Student: The target is a BrnT family toxin from Curvibacter: MVELEYDLLKNEANIRDRGLSYEWVRQFDFESSLIWQDTRQHYSEARYIALGLIGSRAHVVVYAETDRGIRVISFRKANHREQRRYEQETQSRNG

The starting design is an 89-residue minibinder: QEDELLDENGITFDSLERFMAFLRALLRGERSSGEAPKFPKSHYDRLVAILRRIASSDDPRLSENEEYRRFRRMAIGFLFFLERLRERQ

Predicted complex (target, then binder):
């Protein structure tokens, strides 16, 4: 089984502040997402930023890869610019 | 029978790209119709086993291979997807 890991207190805060559970990342479409490495800091392990869909709405997941799956570092809805960027870039990639 | 690509007759996927294209088609079908594809349980187990092998990596030398890491990320996403389909069974 692929494991989804996260800090329980951060998840509780994300639910409280954003109405989003980190468990919803199980529905995130990694296959069709735009992904790049997060190089803003020297992390002890590589971190990635994914812009992709849950349903029809773009979301942003920051995560690290683990030997059993992924660890969610942050998770939020995409803003208006990010939603448009996703739509334009994935349509251009198909067309 | 249309499930030969799922190894019912001993036929296996001949490349990772064909395998991933098959999984993409499943995901697109489920999204457009809302109906989960029906497979025998042994086909789910086989798909999961292949994807877990791709997704499982503890070898640092492989983590430097961007093509492998891309396939691994896709495999992780598809394992979450297949887990959701399996739970609807």
């Amino acid at each position: 089984m692929v494991e989804l890991e996260y800090d329980l207190l951060k998840n509780e805060a994300n639910i409280r502040d954003r109405g989003l559970s980190y468990e919803w990342v199980r529905q995130f479409d990694f296959e069709s997402s735009l992904i790049w490495q997060d190089t803003r800091q020297h992390y002890s392990e590589a971190r990635y930023i994914a812009l992709g869909l849950i349903g029809s709405r773009a979301h942003v997941v920051v995560y690290a890869e683990t030997d059993r799956g992924i660890r969610v570092i942050s998770f939020r809805k995409a803003n208006h610019r990010e939603q448009r960027r996703y739509e334009q870039e994935t349509q251009s990639r198909n067309g | 029978q249309e499930d030969e690509l799922l190894d019912e007759n001993g036929i296996t996927f001949d490349s990772l790209e064909r395998f991933m294209a098959f999984l993409r088609a499943l995901l697109r079908g489920e999204r457009s119709s809302g109906e989960a594809p029906k497979f025998p349980k042994s086909h789910y187990d086989r798909l999961v086993a292949i994807l877990r092998r791709i997704a499982s990596s503890d070898d640092p030398r492989l983590s430097e291979n961007e093509e492998y890491r891309r396939f691994r990320r896709m495999a992780i996403g598809f394992l979450f997807f297949l887990e959701r389909l399996r739970e609807r069974q």

How does it sit on the target?

Tutor: It has no reliable placement, so its contacts are unknown. Every structure and outcome here is a computational prediction, unconfirmed by experiment. Each trial makes substitutions in the best binder so far, called the template.

Student: What happens in trial 1, with R31→M in a loop and R72→N and F80→L in helix 3?

Tutor: The design ranks worse, and the starting sequence remains the template. The variant has no dependable pose either, so contacts cannot explain the result.

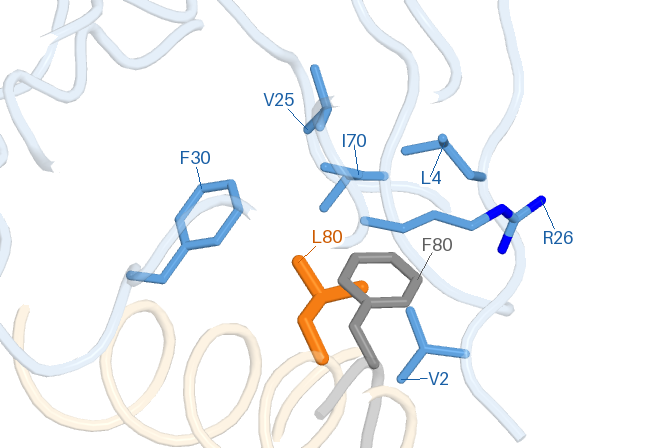
Binder F80→L near target V2, L4, R26 and I70, with the old side chain gray, the new one orange and target residues blue. Only one of the repeated predictions is pictured each time, with dashes for its possible hydrogen bonds; the description keeps to bonds found in a majority of the models.

Student: Trial 2 changes each helix in turn, with L27→R, L51→F and R73→H. How does it fare?

Tutor: It ranks better and becomes the template. The binder now has a defined placement. Its R27 forms a salt bridge with target D29, while its H73 lies against target Y48, Y63 and E65, hydrogen bonding to the last two. Binder F51 makes no lasting contact. Charge pairing and a compact polar ring plausibly anchor the pose, though no substitution can be credited alone.

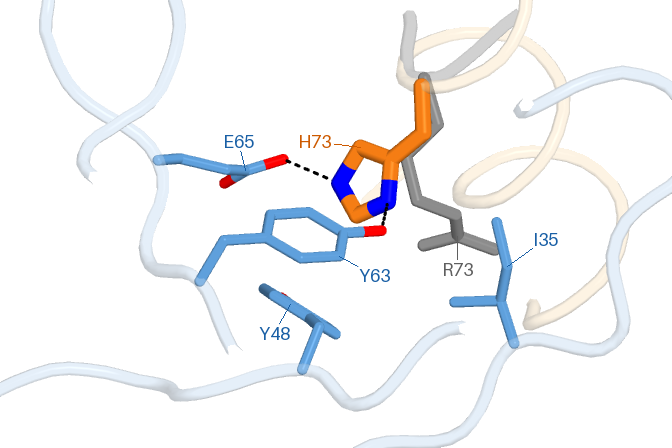
Binder R73→H beside target I35, Y48, Y63 and E65.

Student: Trial 3 is M20→F in helix 1, where the methionine has no stable contact with the target.

Tutor: That is predicted to be neutral and is not kept. The phenylalanine also stays off the target, although binder R70 gains a hydrogen bond to the backbone of target S33.

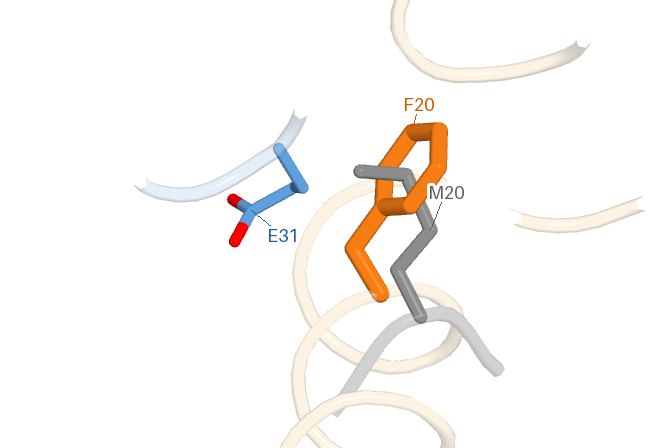
Binder M20→F, shown with target E31.

Student: And trial 4, R31→Q? That loop arginine only grazes target G55.

Tutor: It ranks about the same, so the template stands. The glutamine finds no steady partner, suggesting that the glancing contact contributes little.

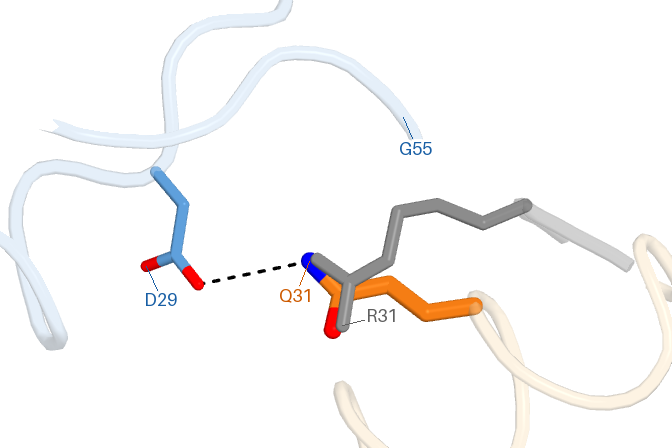
Binder R31→Q near target D29 and G55.

Student: In trial 5, V48→I changes a helix 2 residue that brushes target M1.

Tutor: Predicted affinity hardly moves, and the valine stays. The isoleucine has no persistent contact. Elsewhere, binder R27 gains a salt bridge to target E31, and binder F81 and E83 meet target Q27 and M1, respectively. Extra contacts need not mean a better rank.

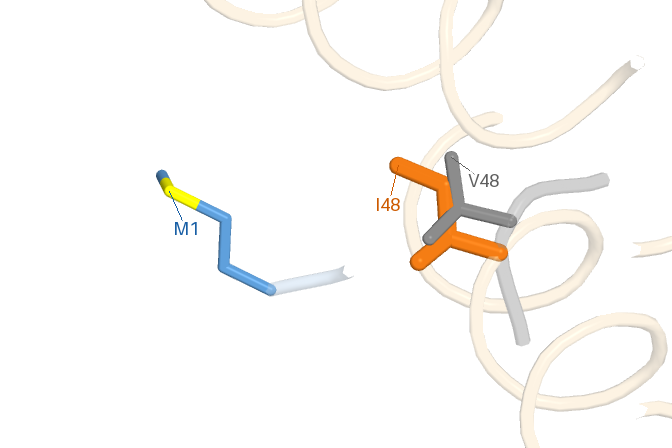
Binder V48→I with target M1.

Student: Trial 6 pairs F80→L with R84→Y in helix 3. Binder F80 rests on target V2, E3, L4, R26 and I70, and binder R84 hydrogen bonds to the backbone of target R26.

Tutor: Predicted affinity rises, and both are carried forward. The leucine keeps those neighbours except target E3. The tyrosine lies along target R26 and Q27, hydrogen bonding to the latter, and binder F81 gains a backbone-to-backbone hydrogen bond with target R26. Leucine may suffice for this largely nonpolar patch while tyrosine covers its polar rim, but their effects are not separated.

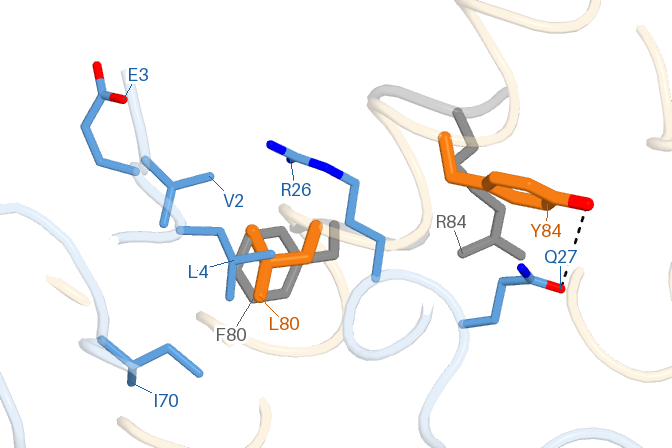
Binder F80→L and R84→Y with target V2, E3, L4, R26, Q27 and I70.

Student: Trial 7 changes that same leucine, L80→E, along with E83→N, where the glutamate forms a salt bridge with target R26.

Tutor: The pair ranks far worse and is dropped. The binder no longer has a reliable placement. Putting a charge against nonpolar side chains is probably costly, and removing the salt bridge may add to that.

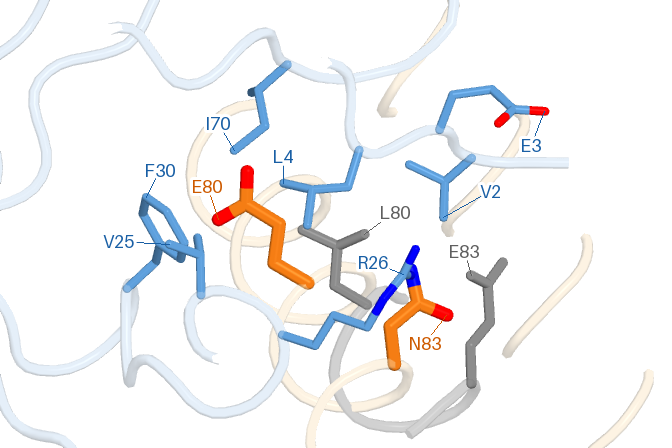
Binder L80→E and E83→N, with the variant laid onto the earlier design's pose, near target V2, L4, R26 and I70.

Student: What about trial 8, R70→H? This helix 3 arginine leans on target I35.

Tutor: Computed binding goes up, giving a new template. The histidine still touches target I35 and adds hydrogen bonds to the backbone of target F30 and E31. Its shorter side chain seems well placed to reach those groups. The surroundings also shift: binder R27 gains a salt bridge to target E31, while binder F81 and Y84 lose their hydrogen bonds.

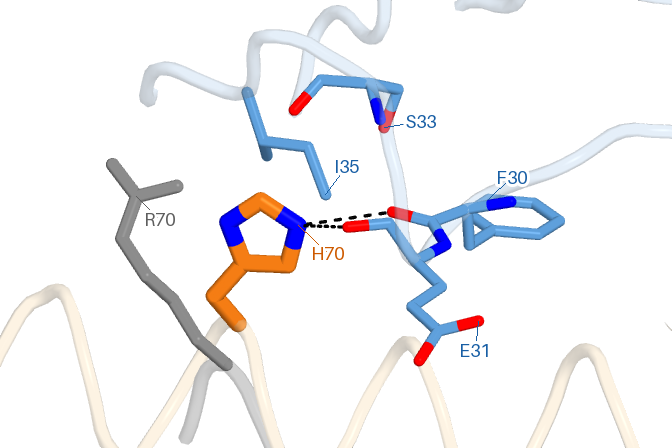
Binder R70→H beside target F30, E31, S33 and I35.

Student: Trial 9 applies M20→F to this template, with the methionine still off the interface.

Tutor: Here it is predicted to impair binding, so it is left out. The ring makes no steady contact, yet target E31 loses its links to binder R27, H70 and F78. The bulkier residue may disturb the helices indirectly, in a way that depends on the surrounding sequence.

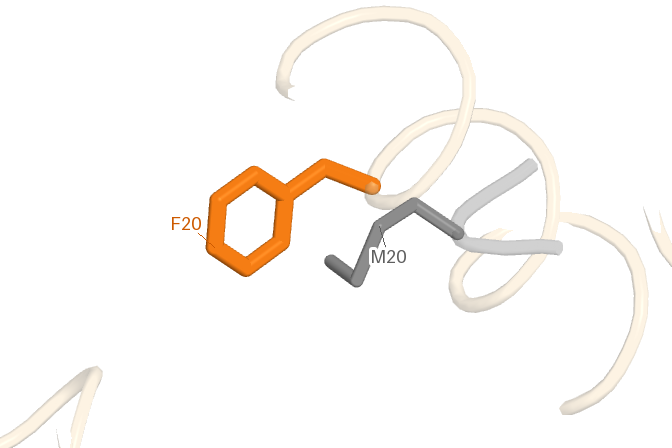
Binder M20→F, with no target residue close enough to draw.

Student: Trial 10 combines R72→Q, L79→S and E83→V in helix 3. Binder R72 and E83 form salt bridges with target E65 and R26, respectively, and binder L79 touches target V2.

Tutor: Predicted affinity falls sharply, and the template is unchanged. The glutamine only skims target E65, while serine and valine still meet target V2 and R26. Binder H70 also loses its backbone hydrogen bonds. Removing both charge pairs is a likely cause, though the serine may share the blame.

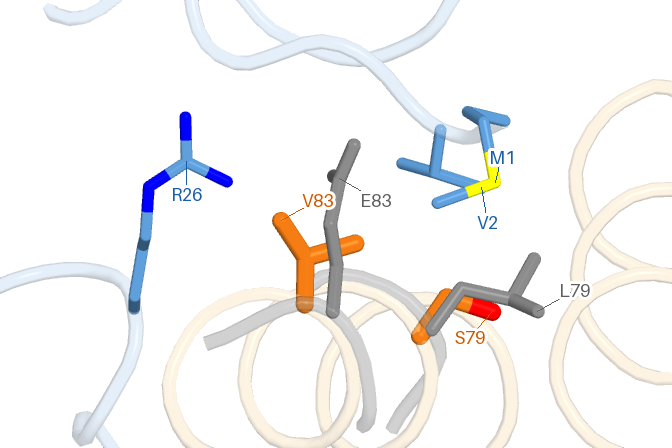
Binder E83→V and L79→S near target M1, V2 and R26.

Student: Trial 11 is R24→S alone. That helix 1 arginine makes a salt bridge with target E31.

Tutor: It is predicted to be strongly deleterious, so the arginine stays. Serine hydrogen bonds to target E31, but binder R27 loses its salt bridge there too. A small neutral donor is apparently a poor replacement for a long, positive side chain at this acidic patch.

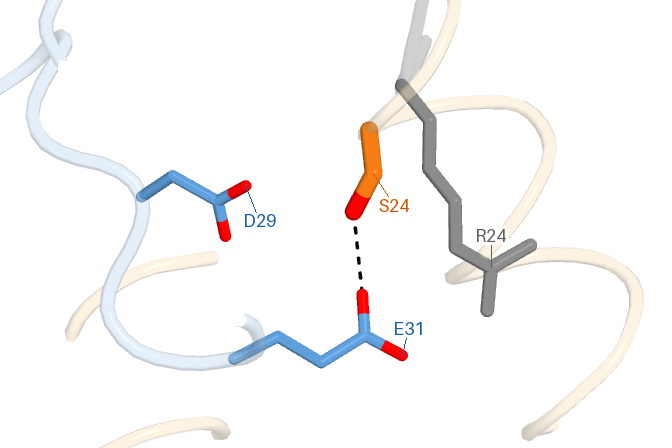
Binder R24→S beside target D29 and E31.

Student: Trial 12 makes R28→K, I76→L and L79→Q. The helix 1 arginine lightly touches target G55 and S56, while in helix 3 the isoleucine meets target I70 and the leucine target V2.

Tutor: This ranks far worse, and none is kept. Binder K28 has no stable contact, binder L76 touches target V2 and I70, and binder Q79 remains against target V2. Polar glutamine may suit that valine poorly, as may serine in trial 10, but neither trial isolates the position.

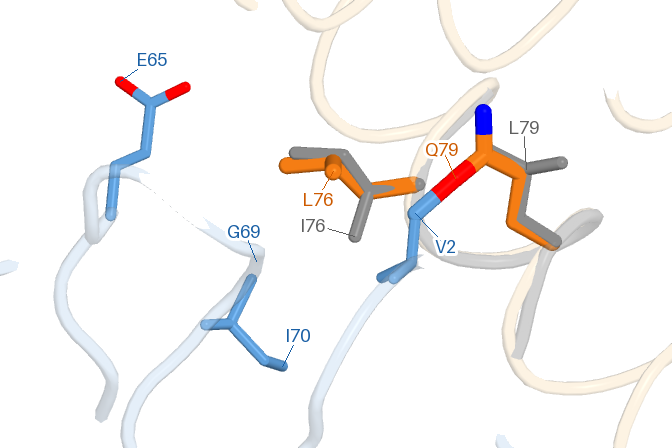
Binder I76→L and L79→Q with target V2, E65, G69 and I70.

Student: Trial 13 has R69→M, R72→E and L79→M. The old helix 3 residues contact target Y48, E65 and V2, in that order.

Tutor: Computed binding goes down steeply, and the template holds. No trustworthy pose remains. Reversing the charge at binder position 72 would set one acid against another, target E65, so repulsion is a reasonable guess, though the other substitutions may matter.

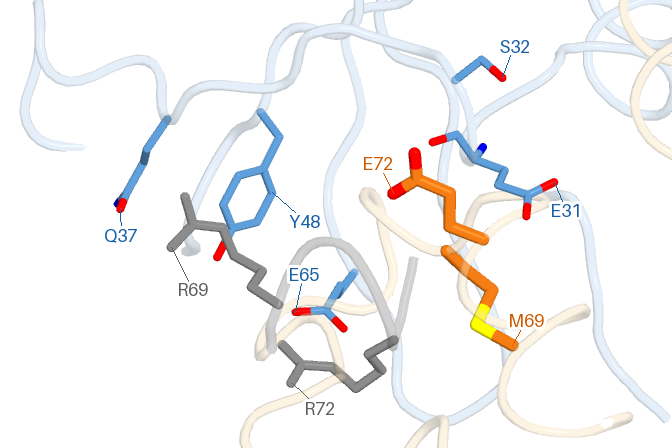
Binder R69→M and R72→E, with the variant laid onto the earlier design's pose, near target Q37, Y48 and E65.

Student: Trial 14 is S57→L, at a loop serine without a lasting target contact.

Tutor: It is predicted to be beneficial and joins the template. The leucine has no steady target partner either, so the contacts do not explain the gain.

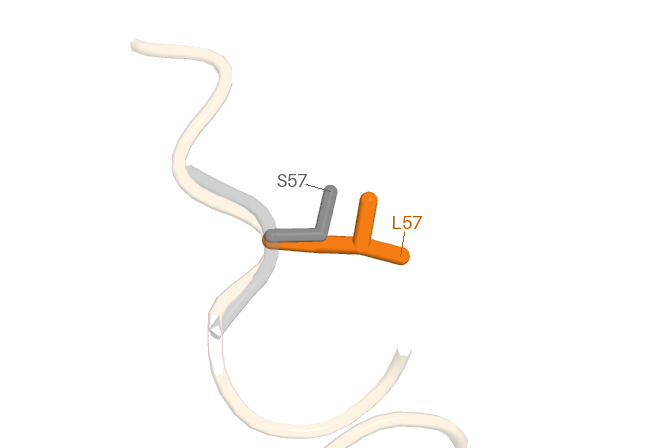
Binder S57→L, with no target residue near enough to show.

Student: Trial 15 combines M20→F with S32→E in a loop and E67→L in helix 3. None of the old residues consistently touches the target.

Tutor: Predicted affinity falls a long way, and all are discarded. The new residues make no stable contacts, but binder R27 loses target Q27 and its salt bridge to target E31, and binder L80 loses target R26. The effect looks indirect.

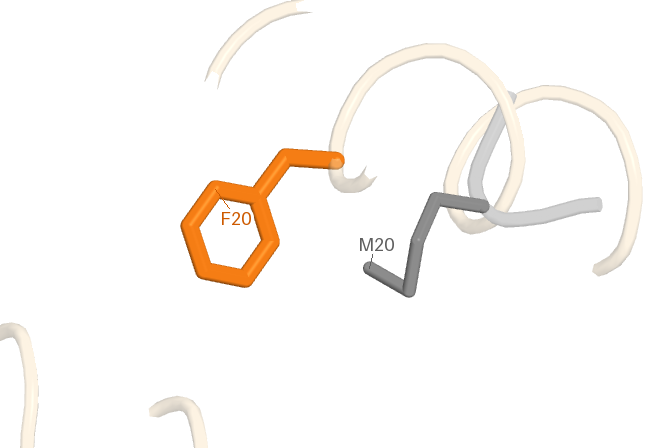
Binder M20→F, with the old binder laid onto the new pose and no target residue close enough to draw.

Student: What does M20→F do alone on this template, in trial 16?

Tutor: It ranks far worse and is not adopted. The ring still has no target partner. Binder R27 loses the same contacts and binder F81 leaves target Q27, although binder R52 picks up target M1. This substitution could therefore account for the drop in trial 15.

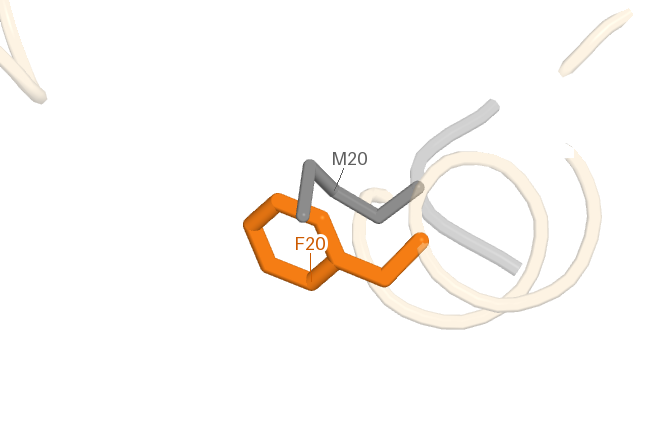
Binder M20→F, with no target residue within drawing range.

Student: Trial 17 pairs M20→F with R72→K, at the arginine that forms a salt bridge with target E65.

Tutor: Together they are predicted to be neutral, so the template stays. Lysine preserves the bridge, and phenylalanine remains off the target. Binder F78 and F81 lose contact with target E31 and Q27, respectively. Relative to trial 16, lysine offsets the penalty, but the contacts do not show how.

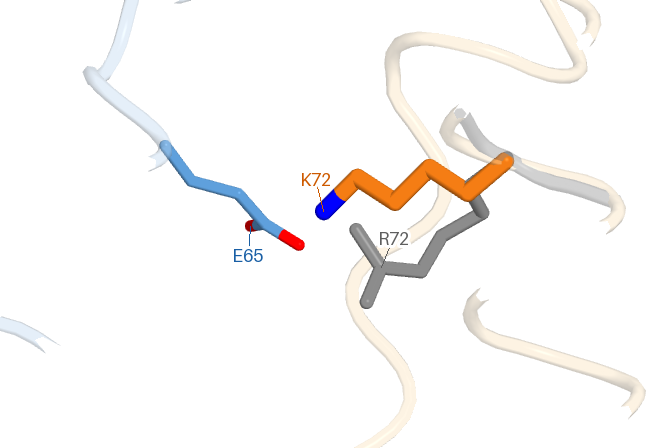
Binder R72→K beside target E65.

Student: Trial 18 is T12→L, another loop position with no persistent target contact.

Tutor: It is predicted to impair binding greatly, and threonine is retained. Leucine makes no steady contact, yet the salt bridges from binder R27 to target E31 and binder E83 to target R26 disappear. The loop may influence how the helices sit, though that is uncertain.

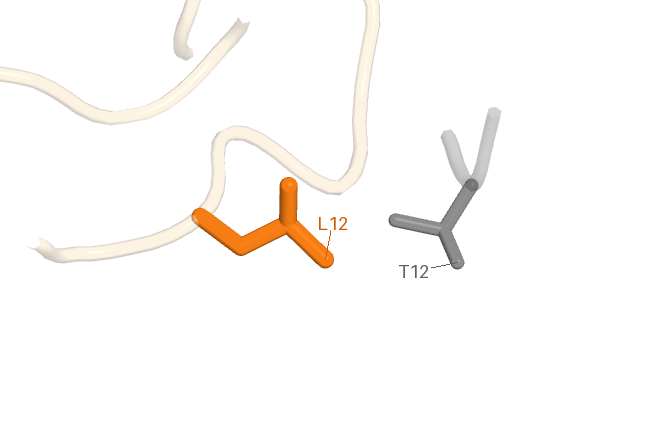
Binder T12→L, with the old binder laid onto the new pose and no target residue near enough to show.

Student: Which design is best overall?

Tutor: The template from trial 14, carrying L27→R, L51→F, S57→L, R70→H, R73→H, F80→L and R84→Y. It ranks far better than the start and has a confidently predicted interface.

Its sequence is: QEDELLDENGITFDSLERFMAFLRALRRGERSSGEAPKFPKSHYDRLVAIFRRIASLDDPRLSENEEYRHFRHMAIGFLLFLEYLRERQ

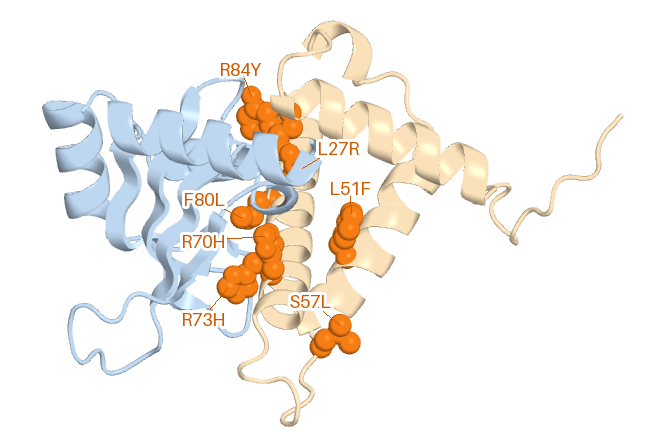
The whole final complex, with the target pale blue, the binder pale orange and side chains that differ from the start as orange spheres.

Student: So what does this target want from a binder?

Tutor: The predictions favor matched charges: arginines at binder positions 24 and 27 facing the acidic patch of target D29 and E31, a positive side chain at binder 72 for target E65, and glutamate at binder 83 for target R26.

Helix 3 supplies most of the interface. There they favor binder H70 for the backbone of target F30 and E31, and binder H73 for target Y48, Y63 and E65. Nonpolar binder I76, L79 and L80 cover the patch of target V2, L4 and I70, with binder F81 and Y84 alongside at target R26 and Q27. Several of these preferences rest on grouped substitutions.

They disfavor removing or reversing the paired charges, and variants with polar residues at binder 79 or 80 rank poorly. Positions off the interface also need care: leucine is favored at binder 57 but disfavored at 12, and phenylalanine at binder 20 is neutral at best.